# Tuning a nanobody against an ESX-1 secretion-associated protein

An arginine stood out on the helical face of this mycobacterial ESX-1 secretion-associated protein, with an aspartate one turn away and a hydrophobic patch beside it. The structures and effects below are a model's predictions, and none was checked by experiment.

Target sequence: MSADAFLNAMDDLFGAARQHGVSHSDTVRGMTPPPAPANWQSRAAEHLQERTQSLSRTNAAFAAEDDRVRSRVDAVSAAVNQGKTQMTSIKTDYRINRARLASVPNDPEVAARIAQLDRVRMQDGANTVQHTQSNLSAAMR

Starting nanobody: QVQLVESGGALVQPGGSLRLSCAASGFFVNIFDVRWYRQAPGKEREWVAGMKRMTGETSYEDSVKGRFTISRDDARNTVYLQMNSLKPEDTAVYYCNVLDVFEYWGQGTQVTVSS

Predicted complex (target, then binder):
Amino acid sequence: MSADAFLNAMDDLFGAARQHGVSHSDTVRGMTPPPAPANWQSRAAEHLQERTQSLSRTNAAFAAEDDRVRSRVDAVSAAVNQGKTQMTSIKTDYRINRARLASVPNDPEVAARIAQLDRVRMQDGANTVQHTQSNLSAAMR
Amino acid sequence: QVQLVESGGALVQPGGSLRLSCAASGFFVNIFDVRWYRQAPGKEREWVAGMKRMTGETSYEDSVKGRFTISRDDARNTVYLQMNSLKPEDTAVYYCNVLDVFEYWGQGTQVTVSS
Repeated sequence: MSADAFLNAMDDLFGAARQHGVSHSDTVRGMTPPPAPANWQSRAAEHLQERTQSLSRTNAAFAAEDDRVRSRVDAVSAAVNQGKTQMTSIKTDYRINRARLASVPNDPEVAARIAQLDRVRMQDGANTVQHTQSNLSAAMR
Repeated sequence: QVQLVESGGALVQPGGSLRLSCAASGFFVNIFDVRWYRQAPGKEREWVAGMKRMTGETSYEDSVKGRFTISRDDARNTVYLQMNSLKPEDTAVYYCNVLDVFEYWGQGTQVTVSS
């Protein structure tokens, strides 16, 4: 497998950064229950306040859980985006320098430099994948 | 063209702070191991701090630990050295270096710590 093919295969593991939908927790937080009317002094008013407080606690619980899920998704997305940025830099640098070196034909020192470039950039690609996997594992805990 | 340009060196009083910058062009700093060196008059160039390209893991020479912080801004393609609690023995020309398949050095920036 050529270094170019290997780097493309590593980059393909990142794909496009995952897209996050609109946070449901932000929508739920915007739904603030109205206060009970000040002049409503009956058992019905007490019951309404109890139901309002229960709904408020339930909405808060949903928002808190949604926030926890969003935080984990954001951490996963950040890890993938960092890895993709590094892969883009690796592939760009490799392509430019490989072409630059390849423009000098029949020079054993240049051939050795190309082999070194191939080896180092392939290792960089593999290390980027490994580092990203480590970051994903940390984010998933 | 590949180039490293250090800046931010100055004359400061003991206990002062400086931030050195190393702006890179023609390559991406995030895929090279980045290092800062310094050379005092009449002395050999010595390693000060480094940052690993994949992990961003930092390391420091013992005499600067806790005082110096290396960092990187990939969007600006720039490496920084934040120097706090400066001492007269920190007086030197500071060099940015990257080493990998290719090695590049900057021309250096003078830091002088004196009353």

Numbering is sequential along each chain and follows no antibody scheme. Initially, the binder's CDR1 lay against target S89 to D93 and CDR2 reached target D124. CDR3 covered the patch around target L117 and paired with that arginine, R121.

## Round 1: I31D and T55N

Binder I31 rested against target S89, I90 and D93, while binder T55 grazed target H131. The mutations made predicted binding far worse, and no reliable pose emerged. An aspartate facing target D93 may have been repelled, though neither change was tested alone.

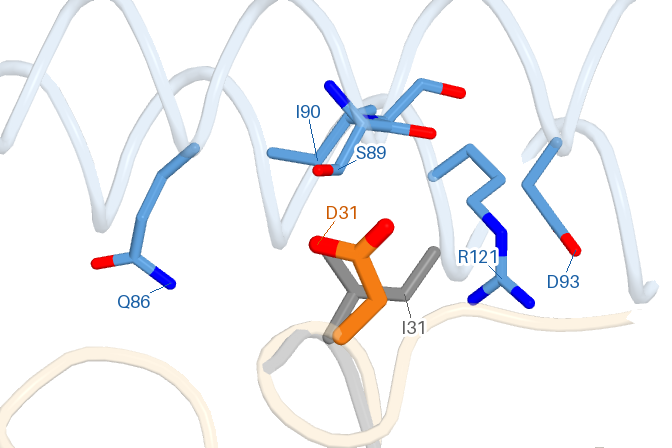
I31D overlaid on the earlier pose near target S89, I90 and D93, with the old side chain gray, the new one orange and target residues blue. Each close-up shows one of several predicted models, with close polar atoms joined by dashes; the description keeps to bonds found in a majority of the models.

## Round 2: V29I and M54L

Binder V29 had no stable contact, and binder M54 leaned on target D124. In this variant, predicted recognition improved, making it the incumbent, the design carried forward. L54 kept target D124 and added packing and a backbone hydrogen bond with target Q86. I29 still had no steady partner, so the leucine is the visible explanation, but an effect on loop shape from I29 remains possible.

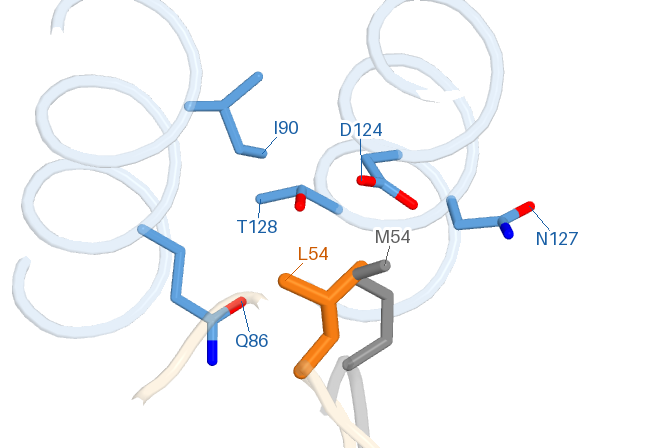
M54L near target Q86 and D124.

## Round 3: F28R

Consider F28R, which replaced a binder ring lying across target S89 and T92. It worsened modelled binding. The arginine retained only S89, suggesting that a flexible, charged chain covered this surface less well.

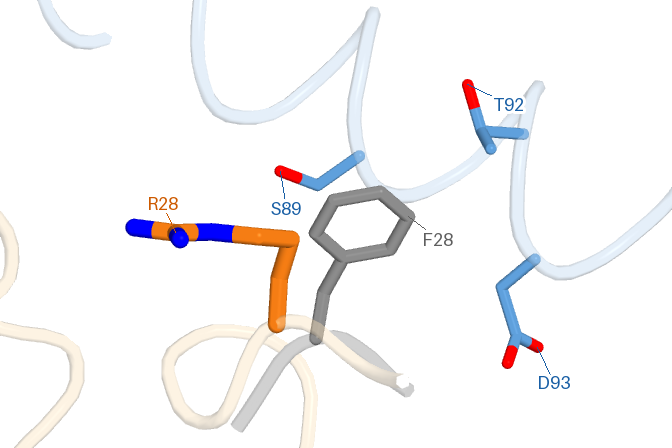
F28R near target S89, T92 and D93.

## Round 4: F28Q

The same ring over target S89 and T92 became glutamine. Against the incumbent, the prediction came out worse. Again only S89 remained in contact, so packing against the threonine, perhaps its methyl group, probably mattered.

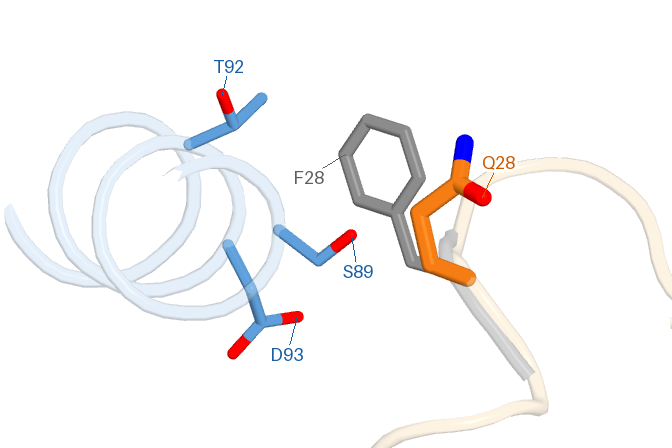
F28Q near target S89, T92 and D93.

## Round 5: F28H and F32V

Binder F28 covered target S89 and T92, while binder F32 brushed target D93 and R121. These mutations weakened computed binding. H28 only skimmed T92, and V32 had no lasting contact. Binder F102 gained target L101, but binder R53 approached the like-charged target R121. Reduced aromatic packing may explain the decline, though neither mutation can be singled out.

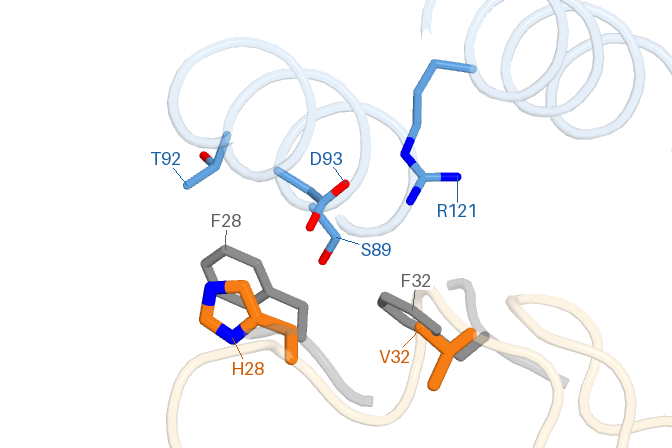
F28H and F32V near target S89, T92, D93 and R121.

## Round 6: I31K and L54I

Binder I31 touched target S89, I90 and D93, and binder L54 met target Q86 and D124. In this variant, predicted recognition was far poorer, with no dependable pose. Both charges had now fared badly at position 31, hinting at a need for nonpolar packing, although each came with a second mutation.

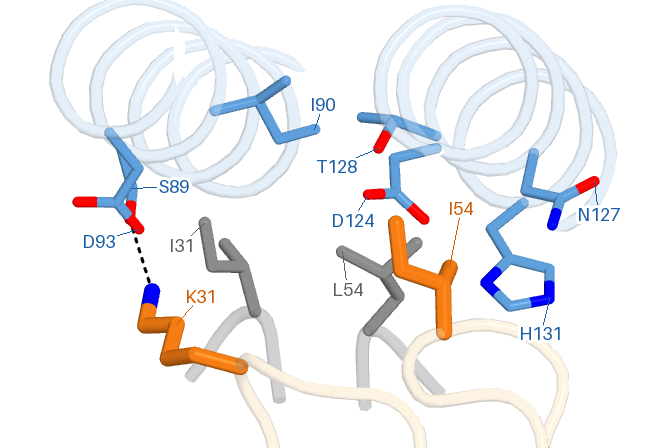
I31K and L54I near target S89, I90, D93 and D124.

## Round 7: R53K

Take R53K, which changed the binder residue salt-bridged to target D124. It improved modelled binding and joined the incumbent. Lysine preserved both bridge and packing, while sitting near the positive target R121. The contacts do not explain the gain.

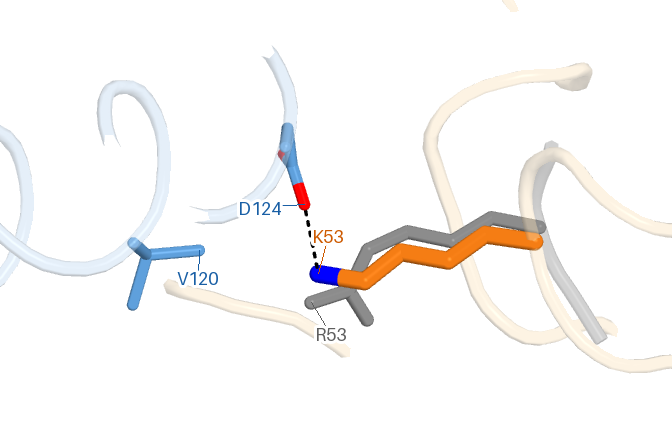
R53K near target V120 and D124.

## Round 8: L54T and T55L

Binder L54 engaged target Q86 and D124, and binder T55 now rested on target H131. Compared with the incumbent, the pair was predicted to be worse. Both new residues touched only H131. Binder N30 gained hydrogen bonds to target Q86, apparently too little to offset the lost packing.

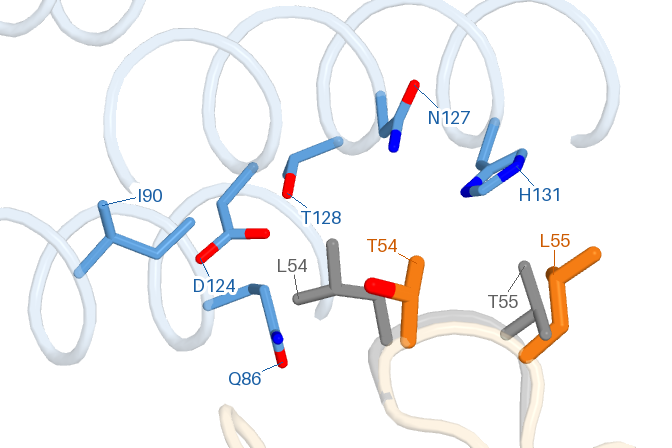
L54T and T55L near target Q86, D124 and H131.

## Round 9: F28L and L54S

Binder F28 lay over target S89 and T92, and binder L54 against target Q86 and D124. Replacing both made expected binding far worse. The model could not place the nanobody confidently, perhaps because two loops lost hydrophobic surface at once.

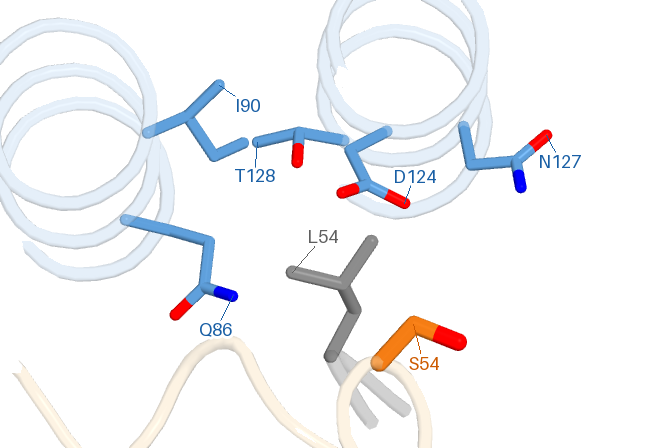
L54S near target Q86, I90 and D124.

## Round 10: F32W

Binder F32 made only glancing contact with target D93 and R121. With tryptophan there, predicted recognition was poorer. W32 hydrogen-bonded to D93 and binder F102 gained target L101 and R113, but binder T55 lost target H131. The larger ring may have shifted the binder, so a new hydrogen bond was no guarantee of progress.

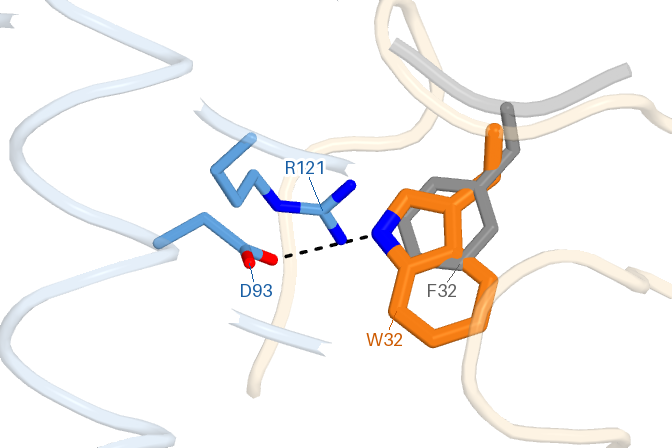
F32W near target D93 and R121.

## Round 11: V101T

Consider V101T, at a binder valine nestled against target Q116, L117 and V120. It worsened computed binding. Threonine kept L117 and V120 but lost Q116. It is shaped like valine with a hydroxyl replacing one methyl, so polarity on a hydrophobic patch was the likely cost.

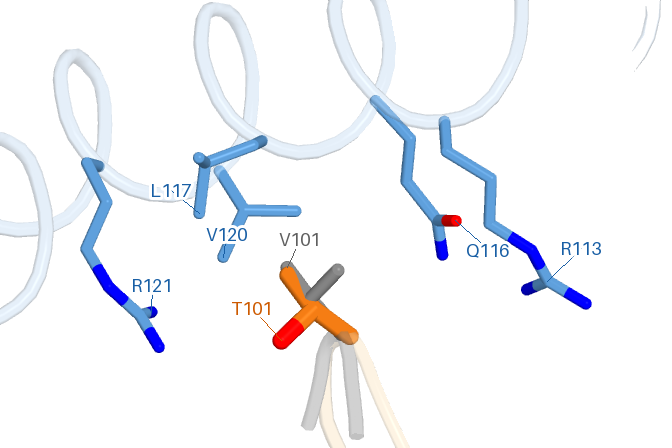
V101T near target Q116, L117 and V120.

## Round 12: L54V

Binder L54, in contact with target Q86 and D124, was shortened to valine. The prediction was about level with the incumbent, which was retained. V54 packed against target N127 and H131 instead, and binder N30 gained a backbone hydrogen bond to target Q86. The new contacts seemingly balanced the old.

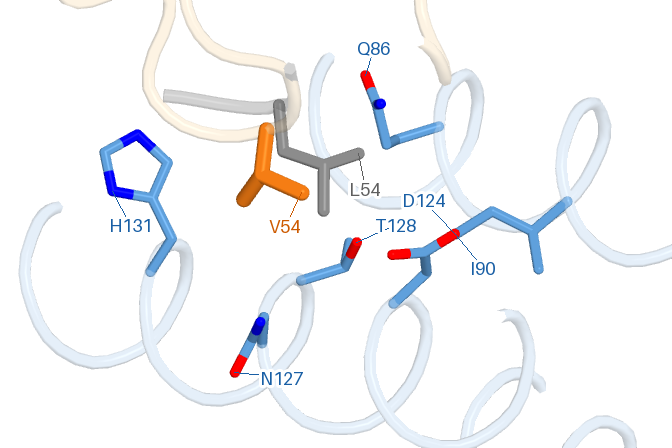
L54V near target Q86, D124, N127 and H131.

## Round 13: D100W and V101I

Binder D100 formed a salt bridge with target R121 near the like-charged target D124, and binder V101 sat on target Q116, L117 and V120. The mutations made predicted binding far worse, leaving no trustworthy pose. Losing the bridge, crowding CDR3, or both could have been responsible.

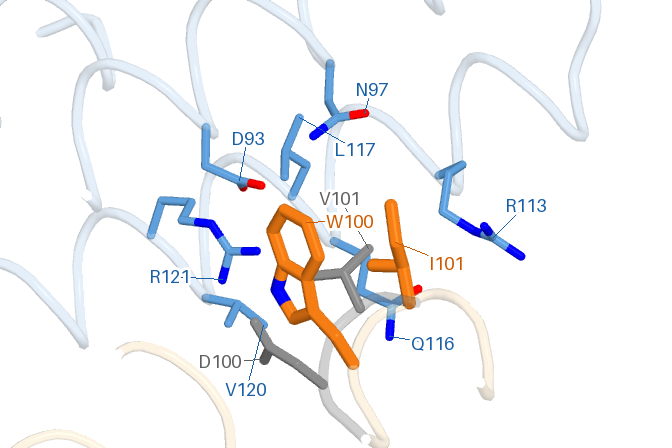
D100W and V101I overlaid on the earlier pose near target L117, V120 and R121.

## Round 14: K53R and L54K

Binder K53 paired with target D124, and binder L54 touched target Q86 and D124. In this variant, modelled recognition was far poorer and the placement uncertain. The pair undid round 7 and put a charge at a packing position, and both plausibly hurt.

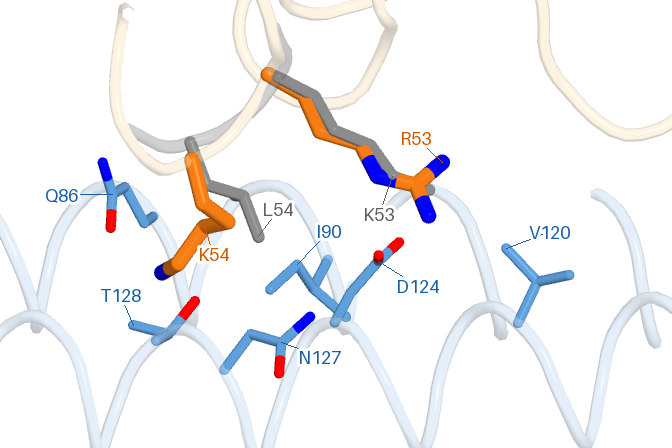
K53R and L54K overlaid on the earlier pose near target Q86, V120 and D124.

## Round 15: F28R and D100E

Take F28R with D100E, altering the binder's ring on target S89 and T92 and its bridge to target R121. Predicted binding fell sharply, with no convincing pose. F28R alone had cost less in an earlier background, so the longer acid may have added a geometric mismatch.

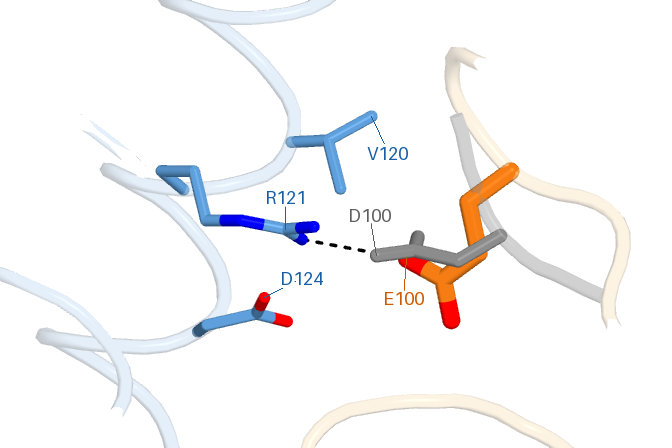
D100E near target V120, R121 and D124.

## Round 16: E57S and L99G

Neither E57 nor L99 of the binder touched the target consistently. Against the incumbent, the pair was predicted to be better, and both were kept.

The new residues made no steady contacts either, but others shifted. Binder N30 gained hydrogen bonds to target Q86, and binder K53 was no longer close to target R121. Binder L54 picked up target N127 while giving up its packing on target D124 and its backbone bond to Q86. The loops may have resettled, though the credit cannot be divided.

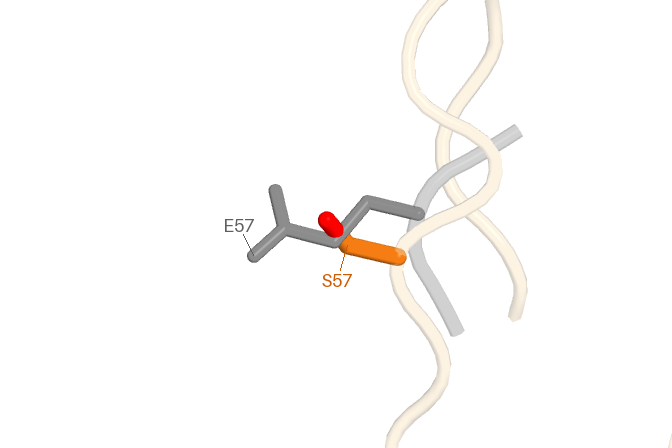
E57S, with no target residue near enough to draw.

## Round 17: L54H

Binder L54 now lay among target Q86, N127, T128 and H131, with a backbone hydrogen bond to H131. Histidine made computed binding far worse. It kept that bond and touched target D124 and N127, but lost the remaining packing. A flat, polar ring probably filled the space less well than an aliphatic chain.

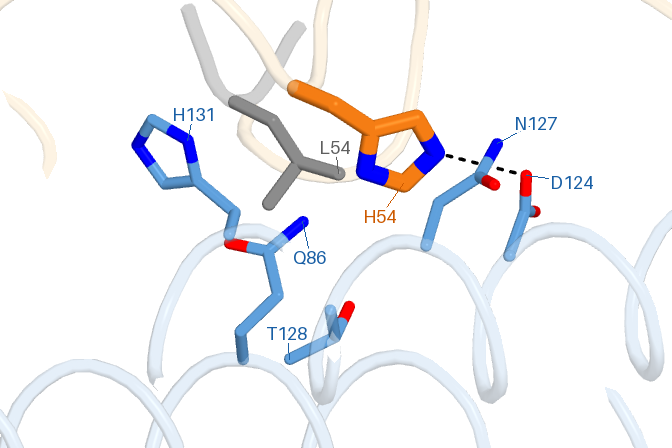
L54H near target Q86, D124, N127, T128 and H131.

## Round 18: N30D and L54F

Binder N30 hydrogen-bonded to target Q86 and S89, and binder L54 contacted target Q86, N127, T128 and H131. In this variant, predicted recognition was far poorer, and no pose was well supported. Aspartate lacks asparagine's side-chain donor and phenylalanine adds rigid bulk, so either could have disrupted the fit.

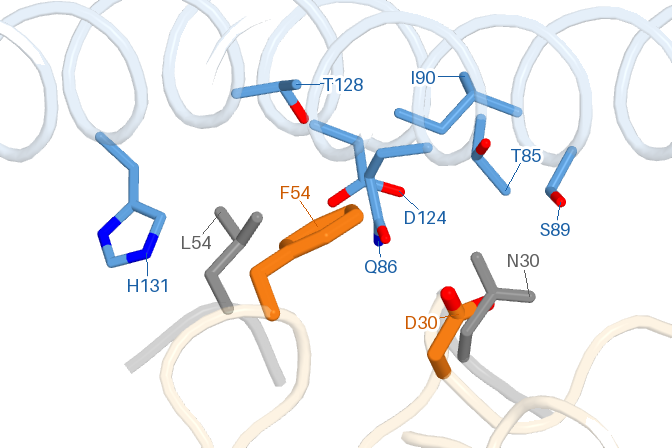
N30D and L54F overlaid on the earlier pose near target Q86, S89, T128 and H131.

## The best design: V29I, R53K, M54L, E57S and L99G

The round 16 design was predicted to bind far better than the starting nanobody, with moderate confidence in its interface.

Final sequence: QVQLVESGGALVQPGGSLRLSCAASGFFINIFDVRWYRQAPGKEREWVAGMKKLTGSTSYEDSVKGRFTISRDDARNTVYLQMNSLKPEDTAVYYCNVGDVFEYWGQGTQVTVSS

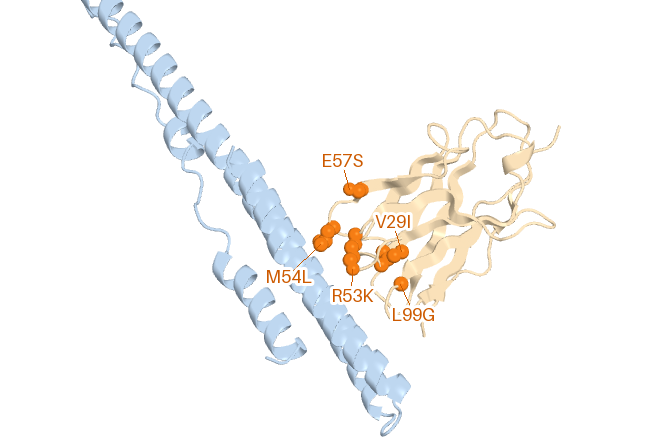
The whole complex, with the target pale blue, the binder pale orange and side chains that differ from the start as orange spheres.

## What this target wants

In CDR1, the predictions favored phenylalanine at binder position 28, over target S89 and T92. The best design also kept an amide at 30 for target Q86 and S89, and a nonpolar side chain at 31 against target I90, although those positions were only changed in pairs.

In CDR2, they favored lysine at 53 for target D124 and an aliphatic residue at 54, where valine roughly matched leucine. In CDR3, the favored arrangement had aspartate at 100 facing target R121, valine at 101 on target L117 and V120, and the never-varied binder F102 on target N97 and L101. Small residues at binder 57 and 99 helped as a pair, apparently indirectly.

The predictions argued against polar replacements at binder 28, 54 and 101, against tryptophan at 32 and, more tentatively, against charge at 31 or a larger side chain at 100.